# Shaping a minibinder for 7,8-dihydroneopterin aldolase

The target, 7,8-dihydroneopterin aldolase from Alphaproteobacteria: MNAPQRLQCGTSRRIFVRDLIIPAMIGVYDHEKNAHQLVCINVDLTTDDKGAALIDDFNNTVSYETAVNGIKKIIAAGHINLVETLADKIAEFCLADARVHSVKVKVEKPDIVPEAAGVGVEIERYQMLRVDLPDAG

The starting minibinder, 73 residues long: QTAEEEYNEIMEQFEELRENYQKRIEAIMSSGEDPEELVELYFKSKAQKEVLRKALAKVEAEMAKEKKGGKNQ

Predicted complex (target, then binder):
């Protein structure tokens, strides 16, 4: 009879990167292909916090440092045309760790549209679950 | 003098801001300067752009008034 205690102990952890400013080769205009732009990146990872507080071990936790390093590698790999593509690559990288249940990624470019404070994209992606439906009875 | 001339001046200032921002990014990247200068540049440029956006909104409002108030007479 542990359902009520499971509800009280069932928590998640949000690990985040806030306002990561990185120079990136990004955009579709010809002059953008040879020049850096600063992008502002925000990432939120939702993970299971089971066991992390009981074991003080880096290998048992999802690391924001790993996320930042992954973002840097994605940007350094070459020119990216769309902010959506950058956001998707970041989400895919984070979700490669099965312990990450969801990731929210915001990528903002500040200087493309004079009338706007910035333009960009925000996406949310979830770890894939396989659901066995009806034949299991 | 005219609202249209003010509009054009503000749009020119946007372009100058963008060009100076780009030159500063490349200078920082070329010199190996630390990431904190990139962060400062990002937010400073964003604040300067906001000042221009507010000025543009005022001019656009004046242009809309001139069209309604004096267009057909």
């Amino acid at each position: 009879m542990n359902a009520p205690q499971r509800l009280q102990c069932g928590t998640s952890r949000r690990i985040f990167v806030r306002d990561l400013i990185i120079p990136a080769m990004i955009g579709v205009y010809d002059h953008e292909k040879n020049a850096h732009q600063l992008v502002c990146i925000n990432v939120d990872l939702t993970t299971d916090d089971k066991g992390a507080a009981l074991i003080d071990d880096f290998n048992n936790t999802v690391s924001y440092e790993t996320a930042v390093n992954g973002i840097k590698k994605i940007i350094a790999a070459g020119h990216i045309n769309l902010v959506e593509t950058l956001a998707d690559k970041i989400a895919e990288f984070c979700l490669a760790d099965a312990r990450v249940h969801s990731v929210k990624v915001k990528v903002e470019k500040p200087d493309i549209v004079p009338e706007a404070a910035g333009v960009g994209v925000e996406i949310e992606r979830y770890q894939m679950l396989r659901v066995d439906l009806p034949d299991a009875g | 003098q005219t609202a249209e001339e003010e509009y054009n001046e503000i749009m020119e200032q946007f372009e100058e801001l963008r060009e100076n921002y780009q030159k500063r990014i490349e200078a920082i990247m070329s010199s190996g300067e630390d990431p904190e200068e990139l962060v400062e540049l990002y937010f400073k440029s964003k604040a300067q752009k906001e000042v221009l956006r507010k000025a543009l909104a005022k001019v656009e409002a004046e242009m809309a008034k001139e069209k309604k108030g004096g267009k057909n007479q």

The target site combines nonpolar strand residues (Ile21, Pro23, Leu38, Cys40) with loops around His36 and from Pro110 to Gly118. It also has acidic side chains: Asp19, Glu108, Asp111 and Glu115. The binder meets it with two helices. Every structure and effect described here comes from computer prediction, with nothing measured.

## Round 1

Q: Does Gln22→Arg/Phe43→Trp make this a better binder?

A: Yes, it is predicted to, and both substitutions carry forward. On helix 1, Arg22 gives up glutamine's hydrogen bond to the target's His36 backbone. On helix 2, Trp43 keeps contact with target Asp19 but leaves Ile21. Binder Lys46 gains a backbone hydrogen bond at target Ala117, while binder Arg53 loses its bond to target Glu115. These trades do not readily explain the gain.

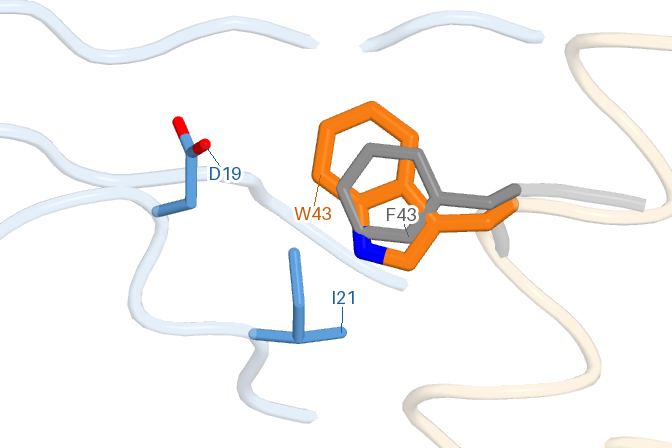
Phe43→Trp beside target Asp19 and Ile21, with the old side chain gray, the new one orange and target residues blue. Dashes in these pictures mark polar contacts in a single prediction; only those that persist from model to model count as bonds in the text.

## Round 2

Q: True or false: compared with the best design so far, Tyr21→Phe/Trp43→Phe changes binding very little.

A: False; predicted binding deteriorates. Phe21, on helix 1, lacks tyrosine's hydroxyl but still meets target Leu38 and adds Pro110. Phe43 stays against target Asp19. Binder Lys46 loses its bond to target Ala117, though neither substitution can be singled out as the cause.

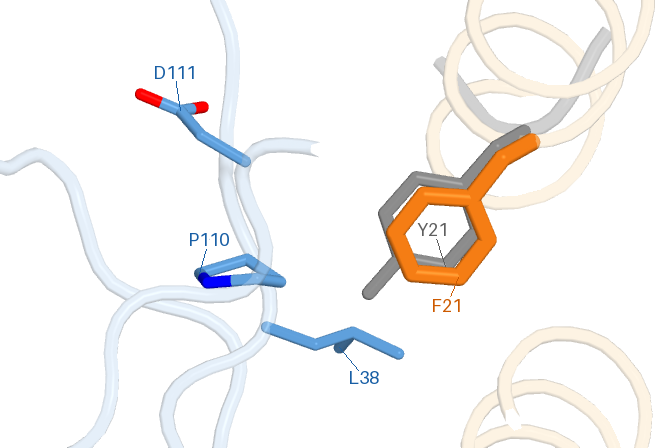
Tyr21→Phe with target Leu38, Pro110 and Asp111.

## Round 3

Q: Is Tyr42→Arg/Arg53→Lys a neutral change as far as binding goes?

A: No, it is predicted to be highly detrimental. Beforehand, helix 2 sets Tyr42 against target Ile21, Leu38, Cys40 and Pro110, and Arg53 against target Ala116. The variant cannot be placed reliably. A charge on that nonpolar patch is a plausible culprit.

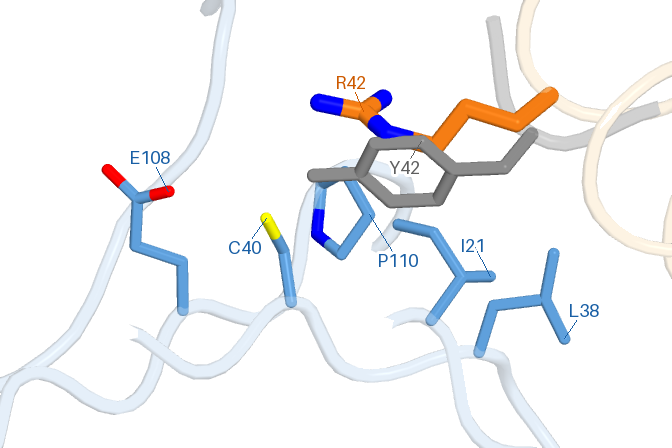
Tyr42→Arg with target Ile21, Leu38, Cys40 and Pro110.

## Round 4

Q: Should I expect Lys49→Glu/Arg53→Ile to leave binding intact, or change it?

A: Expect a change, much for the worse. Lys49, on helix 2, donates hydrogen bonds to the target backbone at Val113 and Ala116, and binder Arg53 also touches that alanine. The variant finds no convincing position. Glutamate cannot donate those bonds, and the acidic loop may repel it.

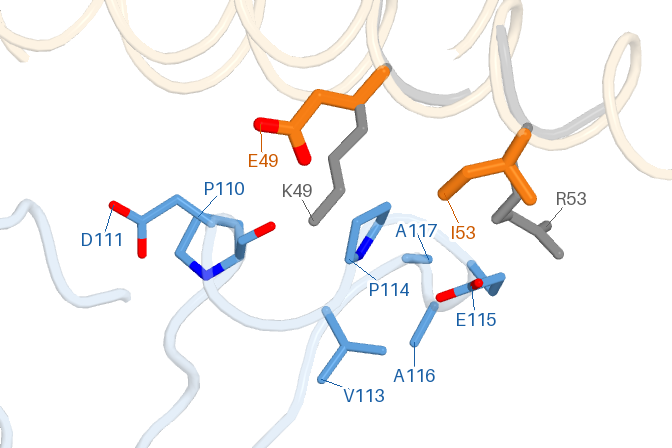
Lys49→Glu/Arg53→Ile, overlaid on the earlier pose, along the target loop from Pro110 to Ala117.

## Round 5

Q: Does Phe14→Tyr/Tyr42→Val improve the binder?

A: No, the prediction is a far worse one. Phe14, on helix 1, normally rests on target Pro114, but the variant's placement is too uncertain to read contacts from. Valine is probably too short to cover the nonpolar patch beneath binder Tyr42, although the added hydroxyl at position 14 may also matter.

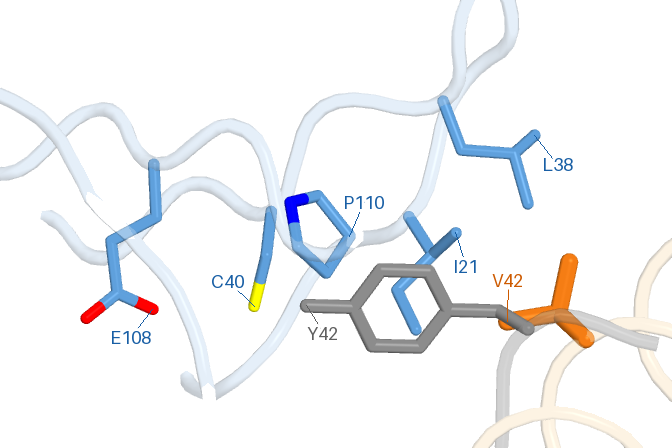
Tyr42→Val with target Ile21, Leu38, Cys40 and Pro110.

## Round 6

Q: True or false: Leu38→Ile/Arg53→Tyr makes little difference to binding.

A: False; modelled binding deteriorates sharply. Binder Ile38, on helix 2, keeps target Pro23 and Leu38 and adds Ile21. Tyr53 reaches beyond arginine's contact with target Ala116, lying along Pro114 to Ala117 and bonding to the backbone. However, binder Lys46 and Lys49 lose their bonds to target Ala117 and Val113, respectively. Those losses may outweigh the extra packing.

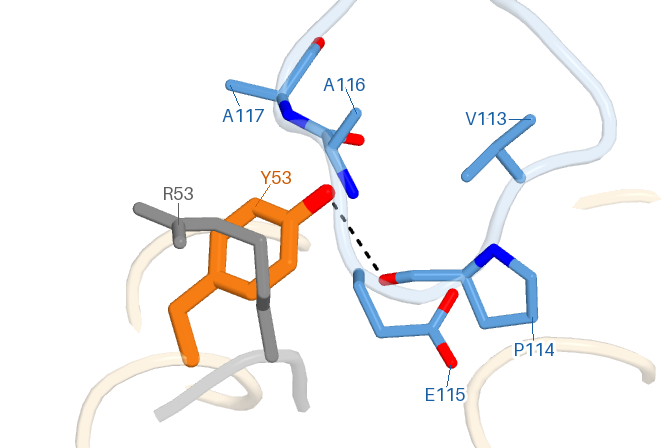
Arg53→Tyr along target Val113 to Ala117.

## Round 7

Q: Is Phe14→His/Lys54→Glu neutral for binding?

A: Yes, it is predicted to be about neutral, and it is not kept. His14 lies against target Pro114 as phenylalanine does, suggesting that either flat ring suits the proline. Position 54, on helix 2, makes no lasting target contact with either charge.

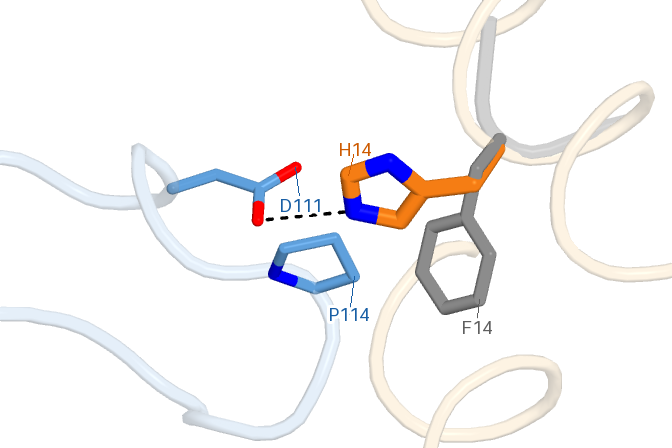
Phe14→His with target Asp111 and Pro114.

## Round 8

Q: Should I expect Tyr21→Leu/Ile25→His to preserve binding, or alter it?

A: Expect it to become far worse. On helix 1, Tyr21 and Ile25 both cover target Leu38, and Ile25 also meets target His36. With both replaced, no dependable arrangement emerges. Removing one ring and adding a polar neighbor may spoil the nonpolar cover over that leucine.

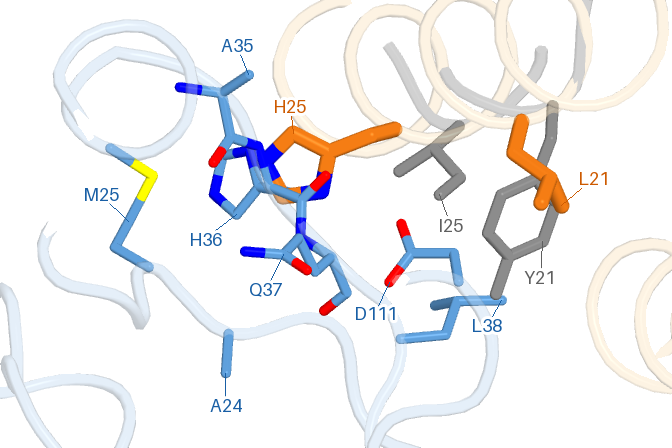
Tyr21→Leu/Ile25→His, overlaid on the earlier pose, near target His36, Leu38 and Asp111.

## Round 9

Q: Does Ile25→Ala/Met29→Ala make a better binder?

A: No, a much worse one is predicted. The original helix 1 pair covers target Pro23, His36 and Leu38. Ala25 only grazes target Ala35 and His36, while Ala29 meets Ala35. The binder shifts, and helix 2 loses contacts with target Asp19, Pro23 and Cys40. The larger side chains likely help seat both helices.

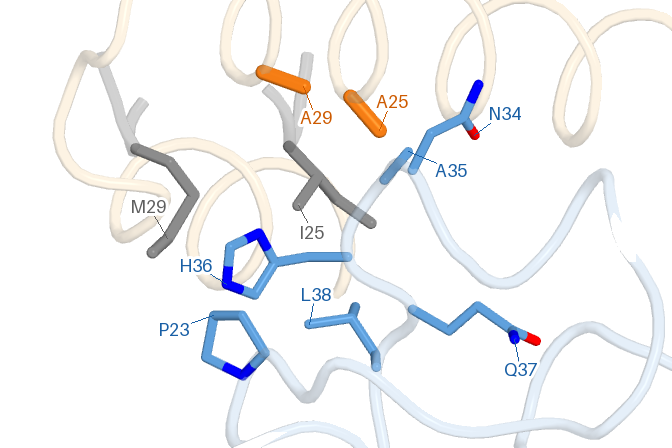
Ile25→Ala/Met29→Ala with target Pro23, Ala35, His36 and Leu38.

## Round 10

Q: True or false: against the best design so far, Leu38→Phe/Ser45→Phe changes binding very little.

A: False; predicted binding improves greatly, and both substitutions carry forward. Phe38 retains contact with target Pro23 and Leu38. Further along helix 2, Phe45 reaches target Pro110 and Asp111, where serine makes no consistent contact. Binder Arg18 also gains hydrogen bonds to the target backbone at Asp111 and Ile112. The ring at 45 plausibly fills a gap, but its contribution is not isolated.

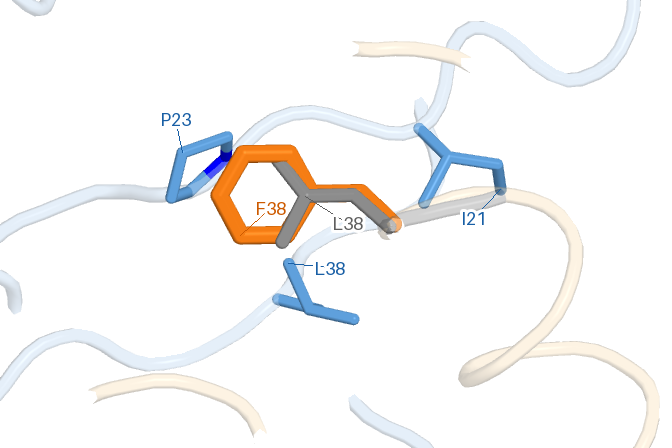
Binder Leu38→Phe with target Ile21, Pro23 and Leu38.

## Round 11

Q: Is Ile25→Val/Tyr42→Trp a neutral change for binding?

A: No, it is computed to be detrimental. Val25 still touches target His36 and Leu38. Trp42 keeps tyrosine's partners and adds target Val39 and Glu108. Yet binder Arg22 loses the hydrogen bond it now makes to the target's Asp111 backbone, and binder Lys46 leaves target Pro110. The bulkier ring may displace its neighbors.

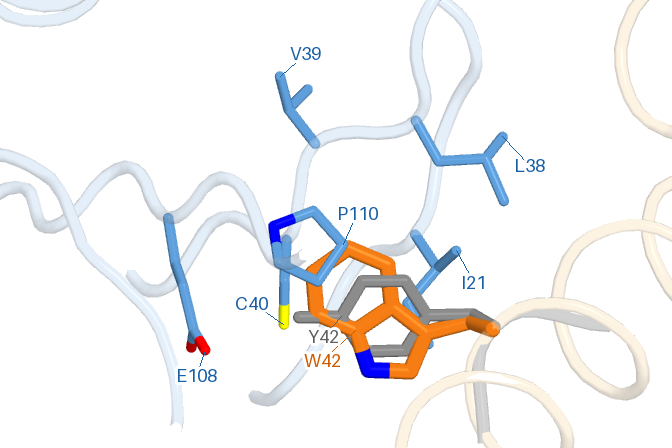
Tyr42→Trp with target Ile21, Leu38, Val39, Cys40, Glu108 and Pro110.

## Round 12

Q: Should I expect Phe38→Val/Tyr42→Val to leave binding intact, or change it?

A: Expect a large change for the worse. Val38 keeps target Pro23 but loses Leu38, while Val42 keeps target Ile21 and Leu38 but loses Cys40 and Pro110. Binder Arg18 and Arg22 also lose hydrogen bonds to the target loop. The valines seem too small to span this surface.

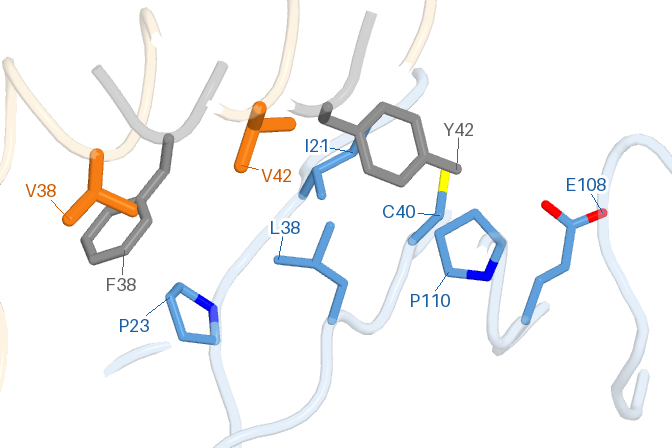
Phe38→Val/Tyr42→Val with target Ile21, Pro23, Leu38, Cys40 and Pro110.

## Round 13

Q: Does Glu26→Thr/Trp43→Arg give a better binder?

A: No, a worse one, by prediction. Glu26, on helix 1, touches target Ala35 and hydrogen-bonds to His36 through both its backbone and side chain. Binder Trp43 rests on target Asp19. Neither replacement holds a contact. Threonine probably lacks the reach, and arginine forms no steady salt bridge despite the nearby aspartate.

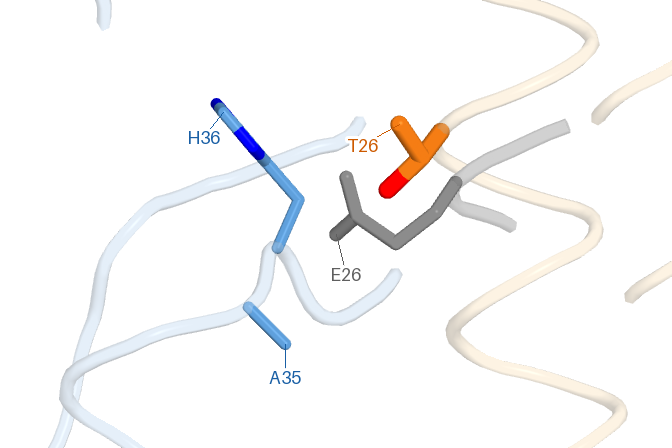
Glu26→Thr with target Ala35 and His36.

## Round 14

Q: True or false: Phe38→Met/Arg53→Leu hardly affects binding.

A: False; predicted binding falls steeply. In the best design so far, Phe38 covers target Pro23 and Leu38, and Arg53 lies against target Glu115 and Ala116. The variant has no trustworthy bound structure. Losing a rigid ring, a positive charge beside the glutamate, or both could account for this.

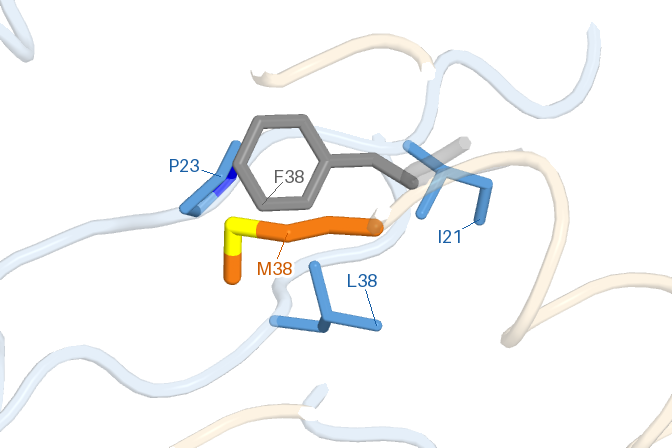
Phe38→Met with target Ile21, Pro23 and Leu38.

## Round 15

Q: Is Phe38→Ser/Val39→Phe neutral as far as binding goes?

A: No, it is predicted to be detrimental. Small, polar Ser38 only brushes target Ile21, Pro23 and Leu38. Next door, Phe39 meets target Ile21 just as valine does, and binder Leu41 picks up target Leu38. The neighbors apparently cannot make up for the missing ring.

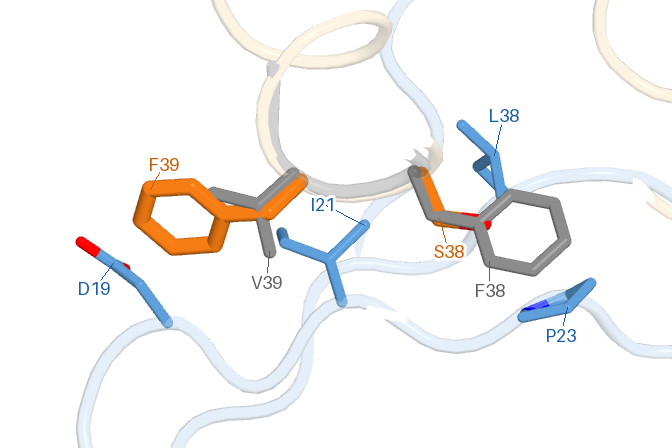
Phe38→Ser/Val39→Phe with target Asp19, Ile21, Pro23 and Leu38.

## Round 16

Q: Should I expect Met11→Tyr/Arg24→Ser to leave binding intact, or change it?

A: Expect it to stay about the same, and the pair is not kept. On helix 1, Tyr11 takes over methionine's contact with target Pro114, while position 24 engages the target in neither form. Binder Trp43 gains target Ile21, and binder Arg22 loses its backbone bond to target Asp111, so that bond alone seems dispensable.

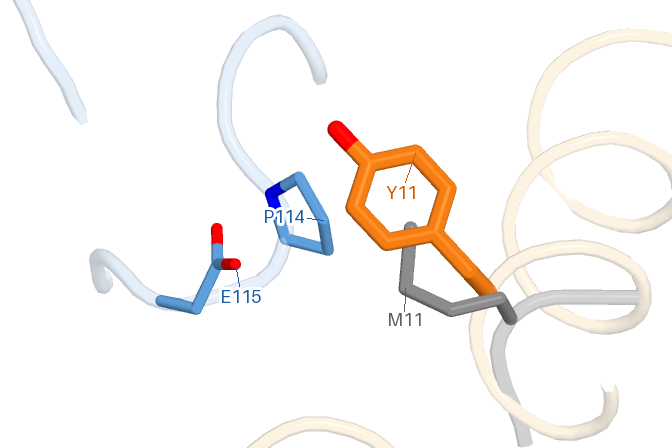
Met11→Tyr with target Pro114 and Glu115.

## Round 17

Q: Does Phe14→Leu/Tyr42→Leu make this a better binder?

A: No, it is modelled as a worse one. Leu14 keeps target Pro114 and adds Glu115. Leu42 holds target Ile21 and Pro110 but loses Leu38 and Cys40, and binder Trp43 leaves target Asp19. Nonpolar character alone may be insufficient at position 42 without tyrosine's breadth.

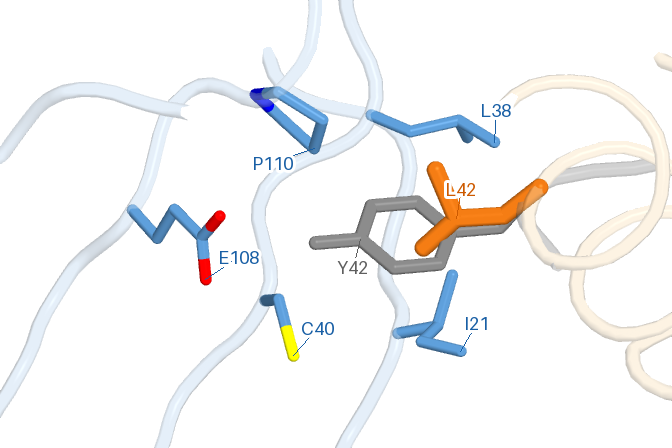
Tyr42→Leu with target Ile21, Leu38, Cys40 and Pro110.

## What the target wants

The best design overall comes from round 10. It carries Gln22→Arg/Leu38→Phe/Phe43→Trp/Ser45→Phe and is predicted to bind far better than the start, with a confidently modelled interface.

Its sequence: QTAEEEYNEIMEQFEELRENYRKRIEAIMSSGEDPEEFVELYWKFKAQKEVLRKALAKVEAEMAKEKKGGKNQ

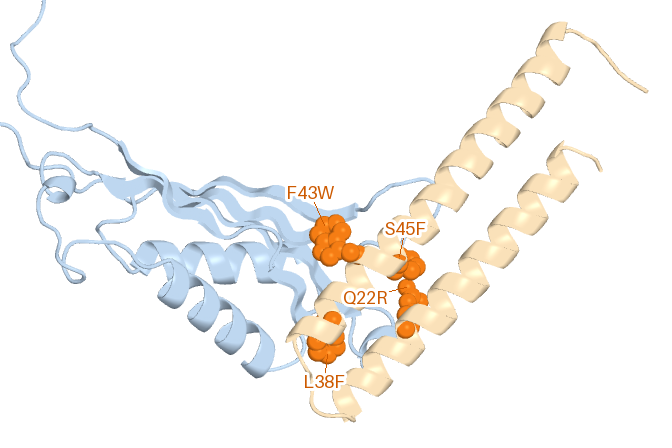
The final complex, with the target pale blue, the binder pale orange and side chains that differ from the start as orange spheres.

The predictions favor an aromatic face on helix 2: Phe38 over target Pro23 and Leu38, Tyr42 across target Ile21, Leu38, Cys40 and Pro110, Trp43 on target Asp19, and Phe45 against target Pro110 and Asp111. On helix 1, they favor substantial, largely nonpolar side chains at 21, 25 and 29, with Glu26 bonding to target His36.

Around the target's acidic stretch from Glu108 to Glu115, they favor long, positively charged side chains: binder Arg18, Arg22 and Lys49 bonding to the backbone, Lys46 pairing with target Glu108, and Arg53 lying beside target Glu115. Binder positions 11, 14, 24 and 54 appear more forgiving.

Because substitutions come in pairs, advice on any single position is an inference. With that caution, the predictions favor designs that avoid shrinking the nonpolar core, placing charge in it, replacing binder Tyr42 even with a larger ring, or replacing binder Lys49 and Arg53 along the loop.